Designing a minibinder against ribosomal protein mL53

A phenylalanine on a loop, next to a proline, marks this site on mL53, a protein of the mitochondrial ribosome's large subunit, here from Dothideomycetes. An 82-residue minibinder meets the site with its first and fourth helices. All structures are computed, and each change in binding reflects a model's judgment of the interface rather than a measurement.

Target sequence: MLTKYITTVTTSFSPFNPRSGKTARTFLAMLPPNARADGMTIDVKLLPRAQMNLPATLGLKFKDGKELKLDLEKLKIREIQNEVDRHSRTLKRKEDLTGN

Starting binder sequence: SLEEKLREQLAFIAQFLSLNGDVGLAVYFAKRSKERADGRDYDGILALIAEVAAKAGPESQKHLAFFHRELKADIAEIRASQ

Structure prediction before any mutation:
């Protein structure tokens, strides 16, 4: 998963939800270990057990200002990776063409 | 099982500490929480999260009260089932 062009990760989930909670935790584990030190904003809202069935959400903002809202109730981790990589590759291609 | 759910929560706490830059505390918590869970030392697990909360950085501090409260609930459930 190409994360270089992500500036903000915002997620709301319950670690007690066996599907969306696991997907959210897996996504966070894929972020580089120095992500915050390198300037990525990571904002996590943890939902308590009483709210474990509330919809989990994942929002991403990229360096060009594009925002993705990814539905953790519908998307599996590989589908999320594909969505991220689709936009990241566009930004990489633009960067390669301009030398930036 | 209730015990498996507790261990999953302990593993997530360690992952979250690491994500927030508290790498030494993450390793410490992972090792000590597993030892205490293996020995069914639930009061020791609660003491461990309080100890970690005293030392954690600002990003981890935002959620340590949440983890403490939810661990208490998990442990209460385990004790009620015994």
């Amino acid at each position: 998963m190409l994360t270089k062009y992500i500036t903000t990760v915002t997620t709301s989930f319950s670690p007690f939800n066996p599907r969306s909670g696991k997907t959210a935790r897996t996504f966070l584990a894929m972020l580089p270990p120095n992500a915050r030190a390198d300037g990525m904003t990571i904002d996590v809202k943890l939902l308590p057990r009483a709210q474990m069935n509330l919809p989990a959400t994942l929002g991403l903002k990229f360096k060009d200002g594009k925002e993705l809202k990814l539905d953790l109730e519908k998307l599996k981790i590989r589908e999320i990776q594909n969505e991220v990589d689709r936009h990241s590759r566009t930004l990489k291609r633009k960067e390669d063409l301009t030398g930036n | 099982s209730l015990e498996e759910k507790l261990r999953e929560q302990l593993a997530f706490i360690a992952q979250f500490l690491s994500l927030n830059g508290d790498v030494g505390l993450a390793v410490y918590f992972a090792k000590r929480s597993k030892e205490r869970a293996d020995g069914r030392d639930y009061d020791g697990i609660l003491a461990l999260i309080a100890e970690v909360a005293a030392k954690a950085g600002p990003e981890s501090q935002k959620h340590l009260a949440f983890f403490h409260r939810e661990l208490k609930a998990d442990i209460a459930e385990i004790r009620a089932s015994q």

Each variant carries one mutation relative to the parent, meaning the best design so far.

Q: How does predicted binding shift, if at all, with Glu70→Gln in the binder's helix 4?

A: It shifts downward. Glutamine still rests against the target's Phe16 and Pro48, but loses glutamate's salt bridge to target Arg49. The two side chains are nearly the same shape, so the missing charge is the likely cause. Glu70 stays.

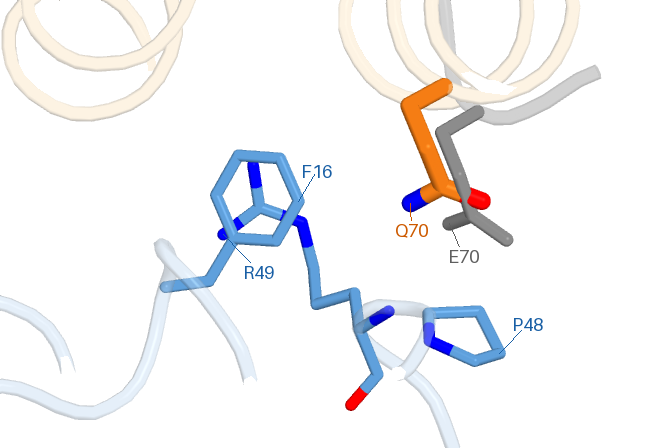
Glu70→Gln beside target Phe16, Pro48 and Arg49, with the old side chain gray, the new one orange and target residues blue. Here and below, any dashes link polar atoms that lie close in one sampled model; a bond that most other predictions lack is treated as absent in the text.

Q: What verdict describes the predicted effect of Leu19→Phe in helix 1?

A: Decline. Leucine lies against the target's Leu28 and Ile42. Phenylalanine keeps both and also reaches target Arg36, so the contacts do not explain the loss, though the ring may fit less comfortably. Leu19 stays.

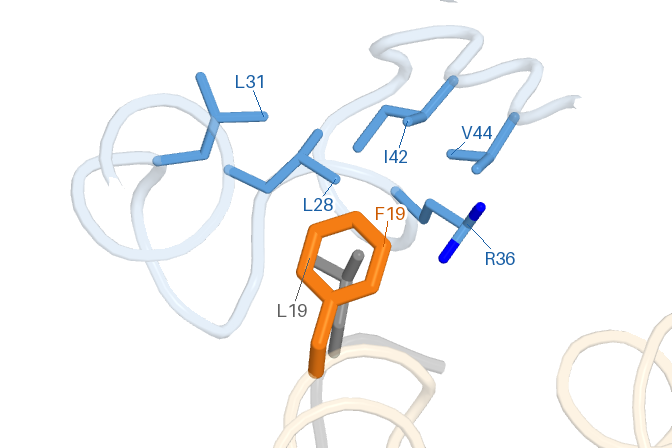
Leu19→Phe among target Leu28, Leu31, Arg36, Ile42 and Val44.

Q: Is Glu70→Val expected to bind less well than the parent?

A: Yes, less well. Valine touches the target's Pro15 and Phe16 but gives up Pro48 and the Arg49 salt bridge, while binder Phe12 loses target Pro15 and Leu46. As with glutamine, the broken link to the arginine probably contributes. The parent is unchanged.

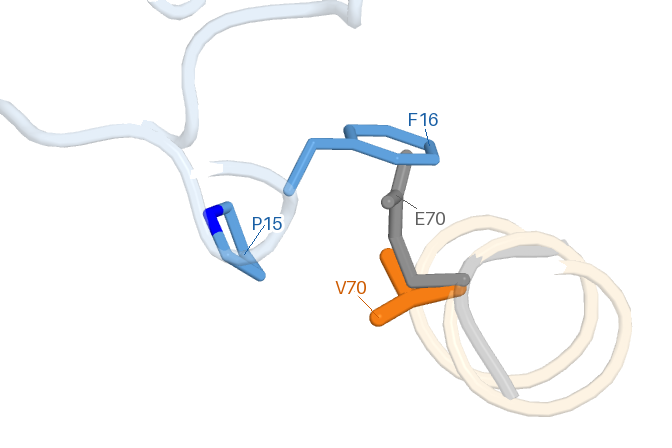
Glu70→Val near target Pro15 and Phe16, with the old binder laid onto the new pose.

Q: Which way, if either, does Lys5→Leu in helix 1 move predicted binding?

A: Sharply upward, and this variant becomes the parent. Neither side chain touches the target steadily, so the effect seems indirect. Binder Gln9 gains target Pro15, binder Phe16 gains target Leu46, and binder Phe66 gains target Phe16. Meanwhile binder Phe12 and Glu59 release target Leu46 and Arg36, respectively. Leucine may help the helix settle, but the contacts leave so large a gain unexplained.

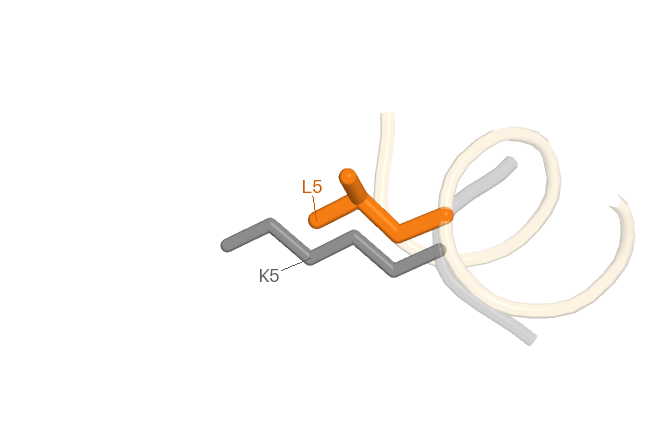
Lys5→Leu, with no target residue close enough to be drawn.

Q: What is the modelled binding consequence of Asp74→Leu in helix 4?

A: Improvement. Aspartate forms a salt bridge with target Arg49, which leucine only grazes. However, binder Glu77 now pairs with that arginine, and binder Leu5 reaches target Phe16. The interface seems to gain nonpolar contact while another acid takes over the charge pairing. The mutation is carried forward.

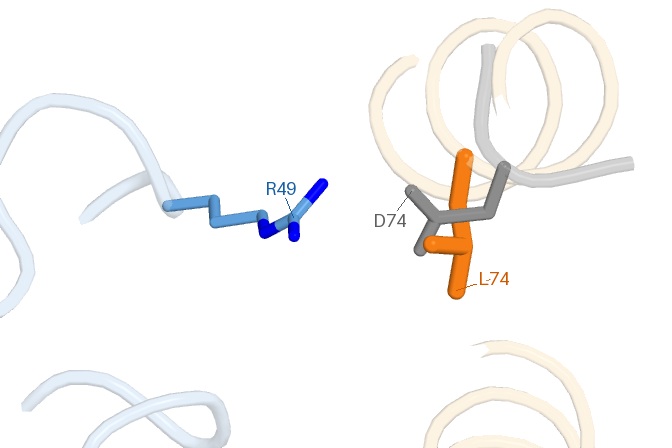
Asp74→Leu beside target Arg49.

Q: Does Gln9→Asp in helix 1 weaken predicted binding relative to the parent?

A: No, it stays about the same. Glutamine touches the target's Pro15 and Phe16 and hydrogen-bonds to the proline's backbone. The shorter aspartate keeps only the phenylalanine contact. A salt bridge returns between binder Glu59 and target Arg36, perhaps compensating. Gln9 stays.

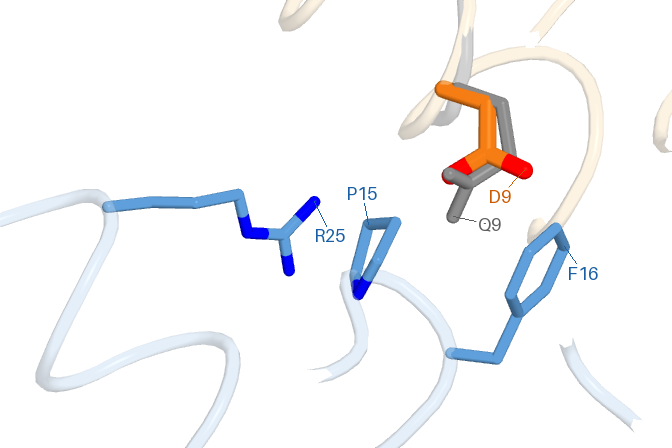
Gln9→Asp near target Pro15, Phe16 and Arg25.

Q: How does predicted binding respond to Glu70→Val now that the parent carries Leu5 and Leu74?

A: It falls steeply. In this parent, Glu70 hydrogen-bonds to the backbone of target Arg49 and lies against target Phe16 and Pro48. Valine contacts only the target's Pro15 and Phe16, and the binder shifts position. Its Leu5 and Gln9 lose target Phe16, and its Phe12 loses target Pro15. New contacts with target Arg36 and Val44 apparently cannot compensate, and Glu70 stays.

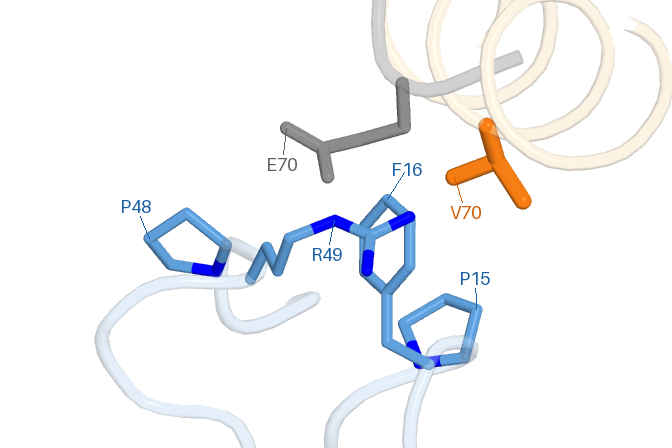
Glu70→Val among target Pro15, Phe16, Pro48 and Arg49.

Q: What verdict sums up the predicted change with Gln9→Asn?

A: Negligible. Like aspartate, asparagine keeps target Phe16 but loses Pro15 and its backbone hydrogen bond, which suggests that this bond is dispensable. Elsewhere, binder Leu71 gains target Phe16 and binder Phe16 loses target Leu28. The parent stands.

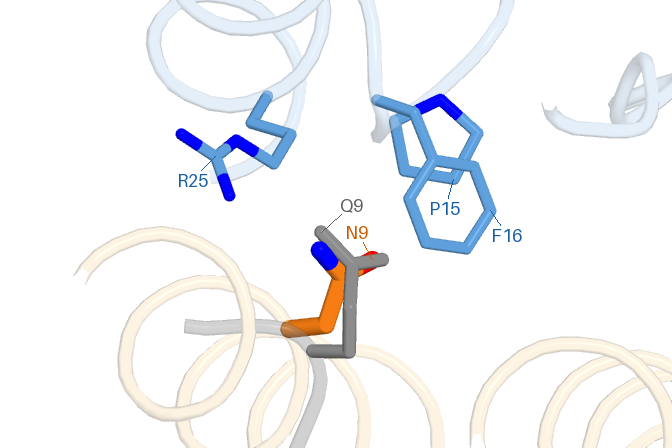
Gln9→Asn near target Pro15, Phe16 and Arg25.

Q: Is Glu70→Tyr predicted to bind less well than the parent?

A: Yes, far less well. Tyrosine touches the target's Pro15 and Phe16 and hydrogen-bonds to the proline's backbone, but abandons target Pro48 and Arg49. Binder Leu5, Gln9 and Phe12 lose the same loop contacts as with valine in this parent. Every replacement for Glu70 breaks its link to target Arg49, a plausible common cause. Glu70 is retained.

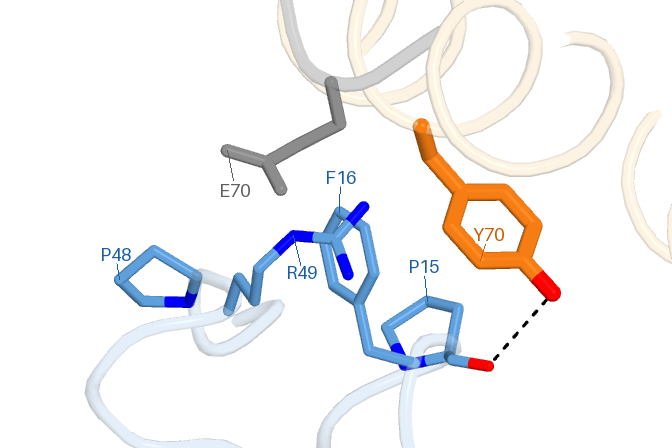
Glu70→Tyr among target Pro15, Phe16, Pro48 and Arg49.

Q: How does computed binding shift, if at all, with Phe16→Leu in the binder's helix 1?

A: It shifts upward. Phenylalanine presses against the target's Leu28, Val44 and Leu46, whereas leucine only brushes the last two. Its neighbours gain, however: binder Phe12 reaches target Leu28 and Leu46, and binder Leu19 reaches target Leu28. A smaller side chain may let them sit closer to this hydrophobic patch. This variant becomes the parent.

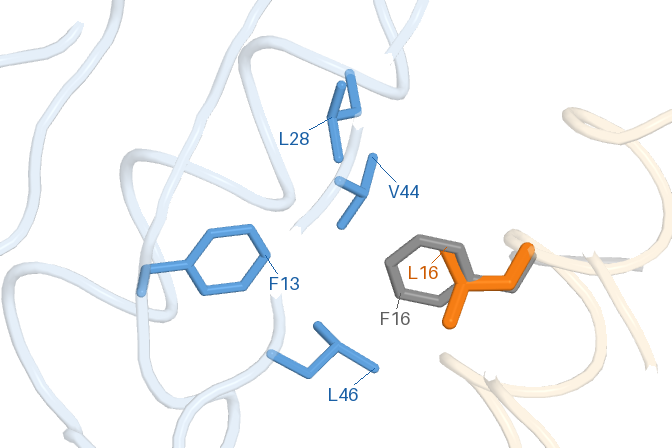
Binder Phe16→Leu facing target Phe13, Leu28, Val44 and Leu46.

Q: What binding change is expected from Gln15→Met in helix 1?

A: Negligible. Glutamine's hydrogen bond to the backbone of target Arg25 gives way to nonpolar contact with target Leu28 and Ala29, while binder Glu8 gains a salt bridge to that arginine. The trade appears roughly even, and Gln15 stays.

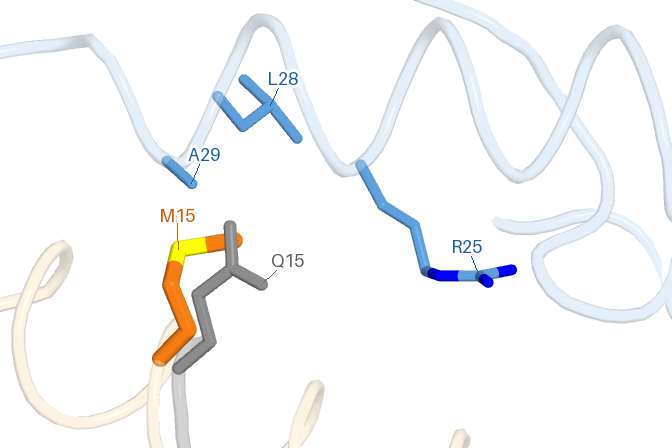
Gln15→Met beside target Arg25, Leu28 and Ala29.

Q: Does Phe67→Met in helix 4 bind less well than the parent in the prediction?

A: No, about as well. Methionine keeps target Pro15 but loses Leu46, and binder Phe12 and Phe66 also shed contacts. A flexible nonpolar side chain seems adequate here, but the parent keeps Phe67.

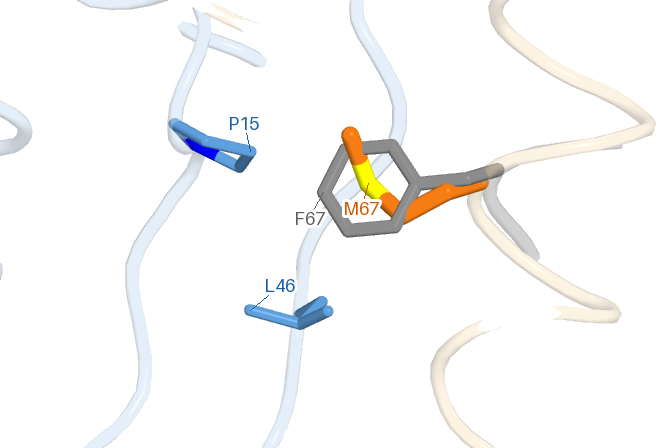
Phe67→Met near target Pro15 and Leu46.

Q: Does predicted binding shift with Phe66→Ile in helix 4?

A: It holds about level. The ring spans the target's Pro15, Phe16, Leu46, Leu47 and Pro48, while isoleucine merely skims Leu46. The contacts do not explain this tolerance, a reminder that a broad footprint need not make a residue essential. Phe66 stays.

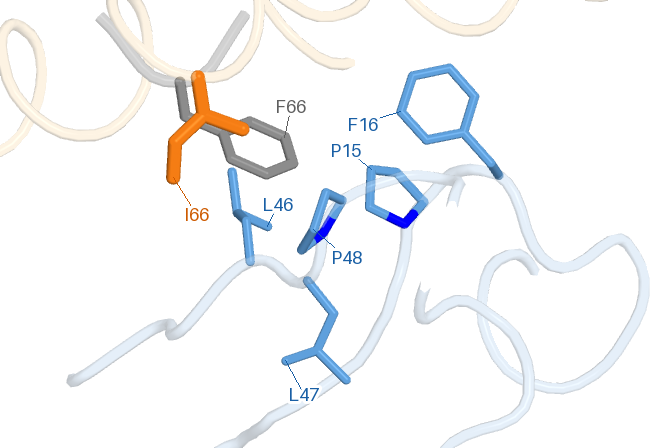
Phe66→Ile among target Pro15, Phe16, Leu46, Leu47 and Pro48.

Q: Which word describes the modelled binding effect of Leu71→Ile in helix 4?

A: Neutral. Leucine touches target Phe16, while its isomer, branched closer to the backbone, makes no lasting target contact. Several other binder residues meet that ring, which may make this contact redundant. Leu71 stays.

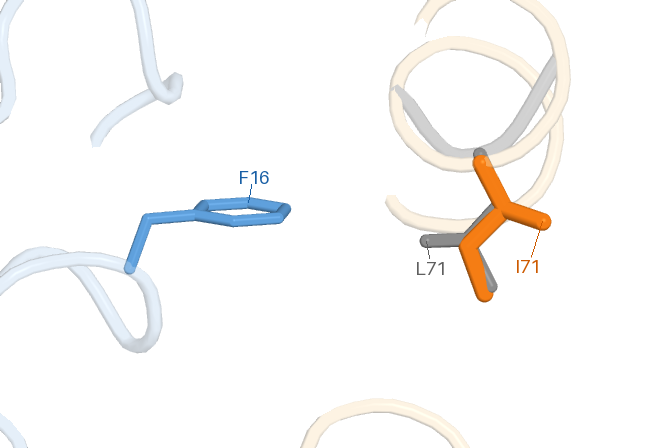
Leu71→Ile beside target Phe16.

Q: Is weaker binding than the parent's expected for Glu8→Asp in helix 1?

A: No, it is predicted to be about the same. Glutamate hardly meets target Arg25, whereas the new residue forms a salt bridge with it and a hydrogen bond through its own backbone. Binder Phe12 loses target Leu28, possibly offsetting any benefit. The mutation is not kept.

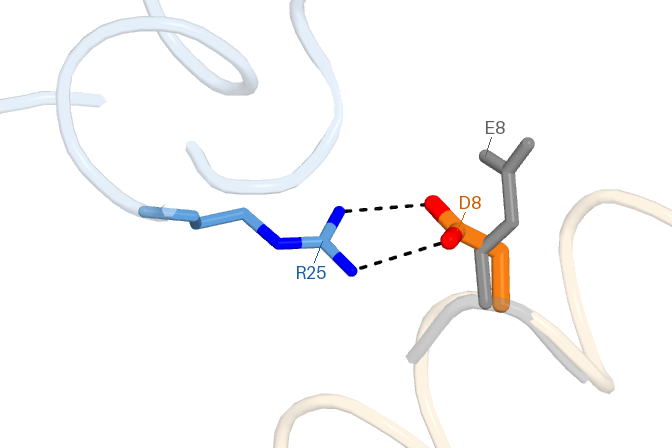
Glu8→Asp beside target Arg25.

Q: Which way, if either, does predicted binding move with Phe12→Asp in helix 1?

A: It moves downward. Phenylalanine nestles among the target's Phe13, Pro15, Arg25, Leu28 and Leu46. Aspartate keeps only the arginine, forming a salt bridge, while binder Leu16 closes on target Leu46. A small charged group is probably a poor substitute for a ring in this largely nonpolar setting. Phe12 stays.

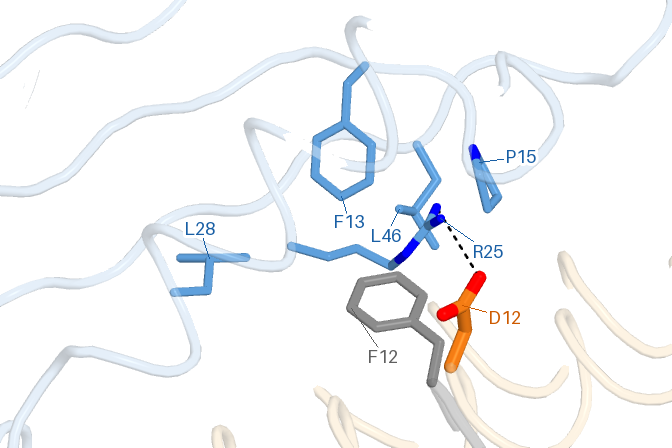
Phe12→Asp among target Phe13, Pro15, Arg25, Leu28 and Leu46.

The best design overall combines Lys5→Leu, Asp74→Leu and Phe16→Leu. It is predicted to bind far better than the start, and its interface is modelled with confidence.

Final binder sequence: SLEELLREQLAFIAQLLSLNGDVGLAVYFAKRSKERADGRDYDGILALIAEVAAKAGPESQKHLAFFHRELKALIAEIRASQ

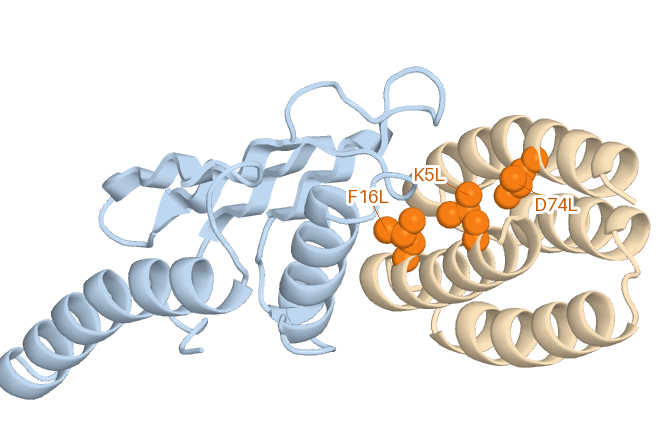
The final complex, with the target pale blue, the binder pale orange and the side chains that differ from the start as orange spheres.

For this target, the predictions favor a nonpolar face on binder helix 1. It has an aromatic ring at position 12, where the target's loop, helix and strands meet, and leucine rather than phenylalanine at 16 and 19. Leucine is also strongly preferred to lysine at 5, though the reason is uncertain. On helix 4, they favor glutamate at 70, lying against target Phe16 and Pro48 and linked to Arg49, and leucine at 74, with binder Glu77 supplying the salt bridge to that arginine.

Binder positions 8, 9, 15, 66, 67 and 71 tolerate the substitutions tried, each on its own. The predictions argue against replacing Glu70 with a neutral side chain, putting a small acid at 12, or adding bulk at 16 and 19 simply to touch more of the target.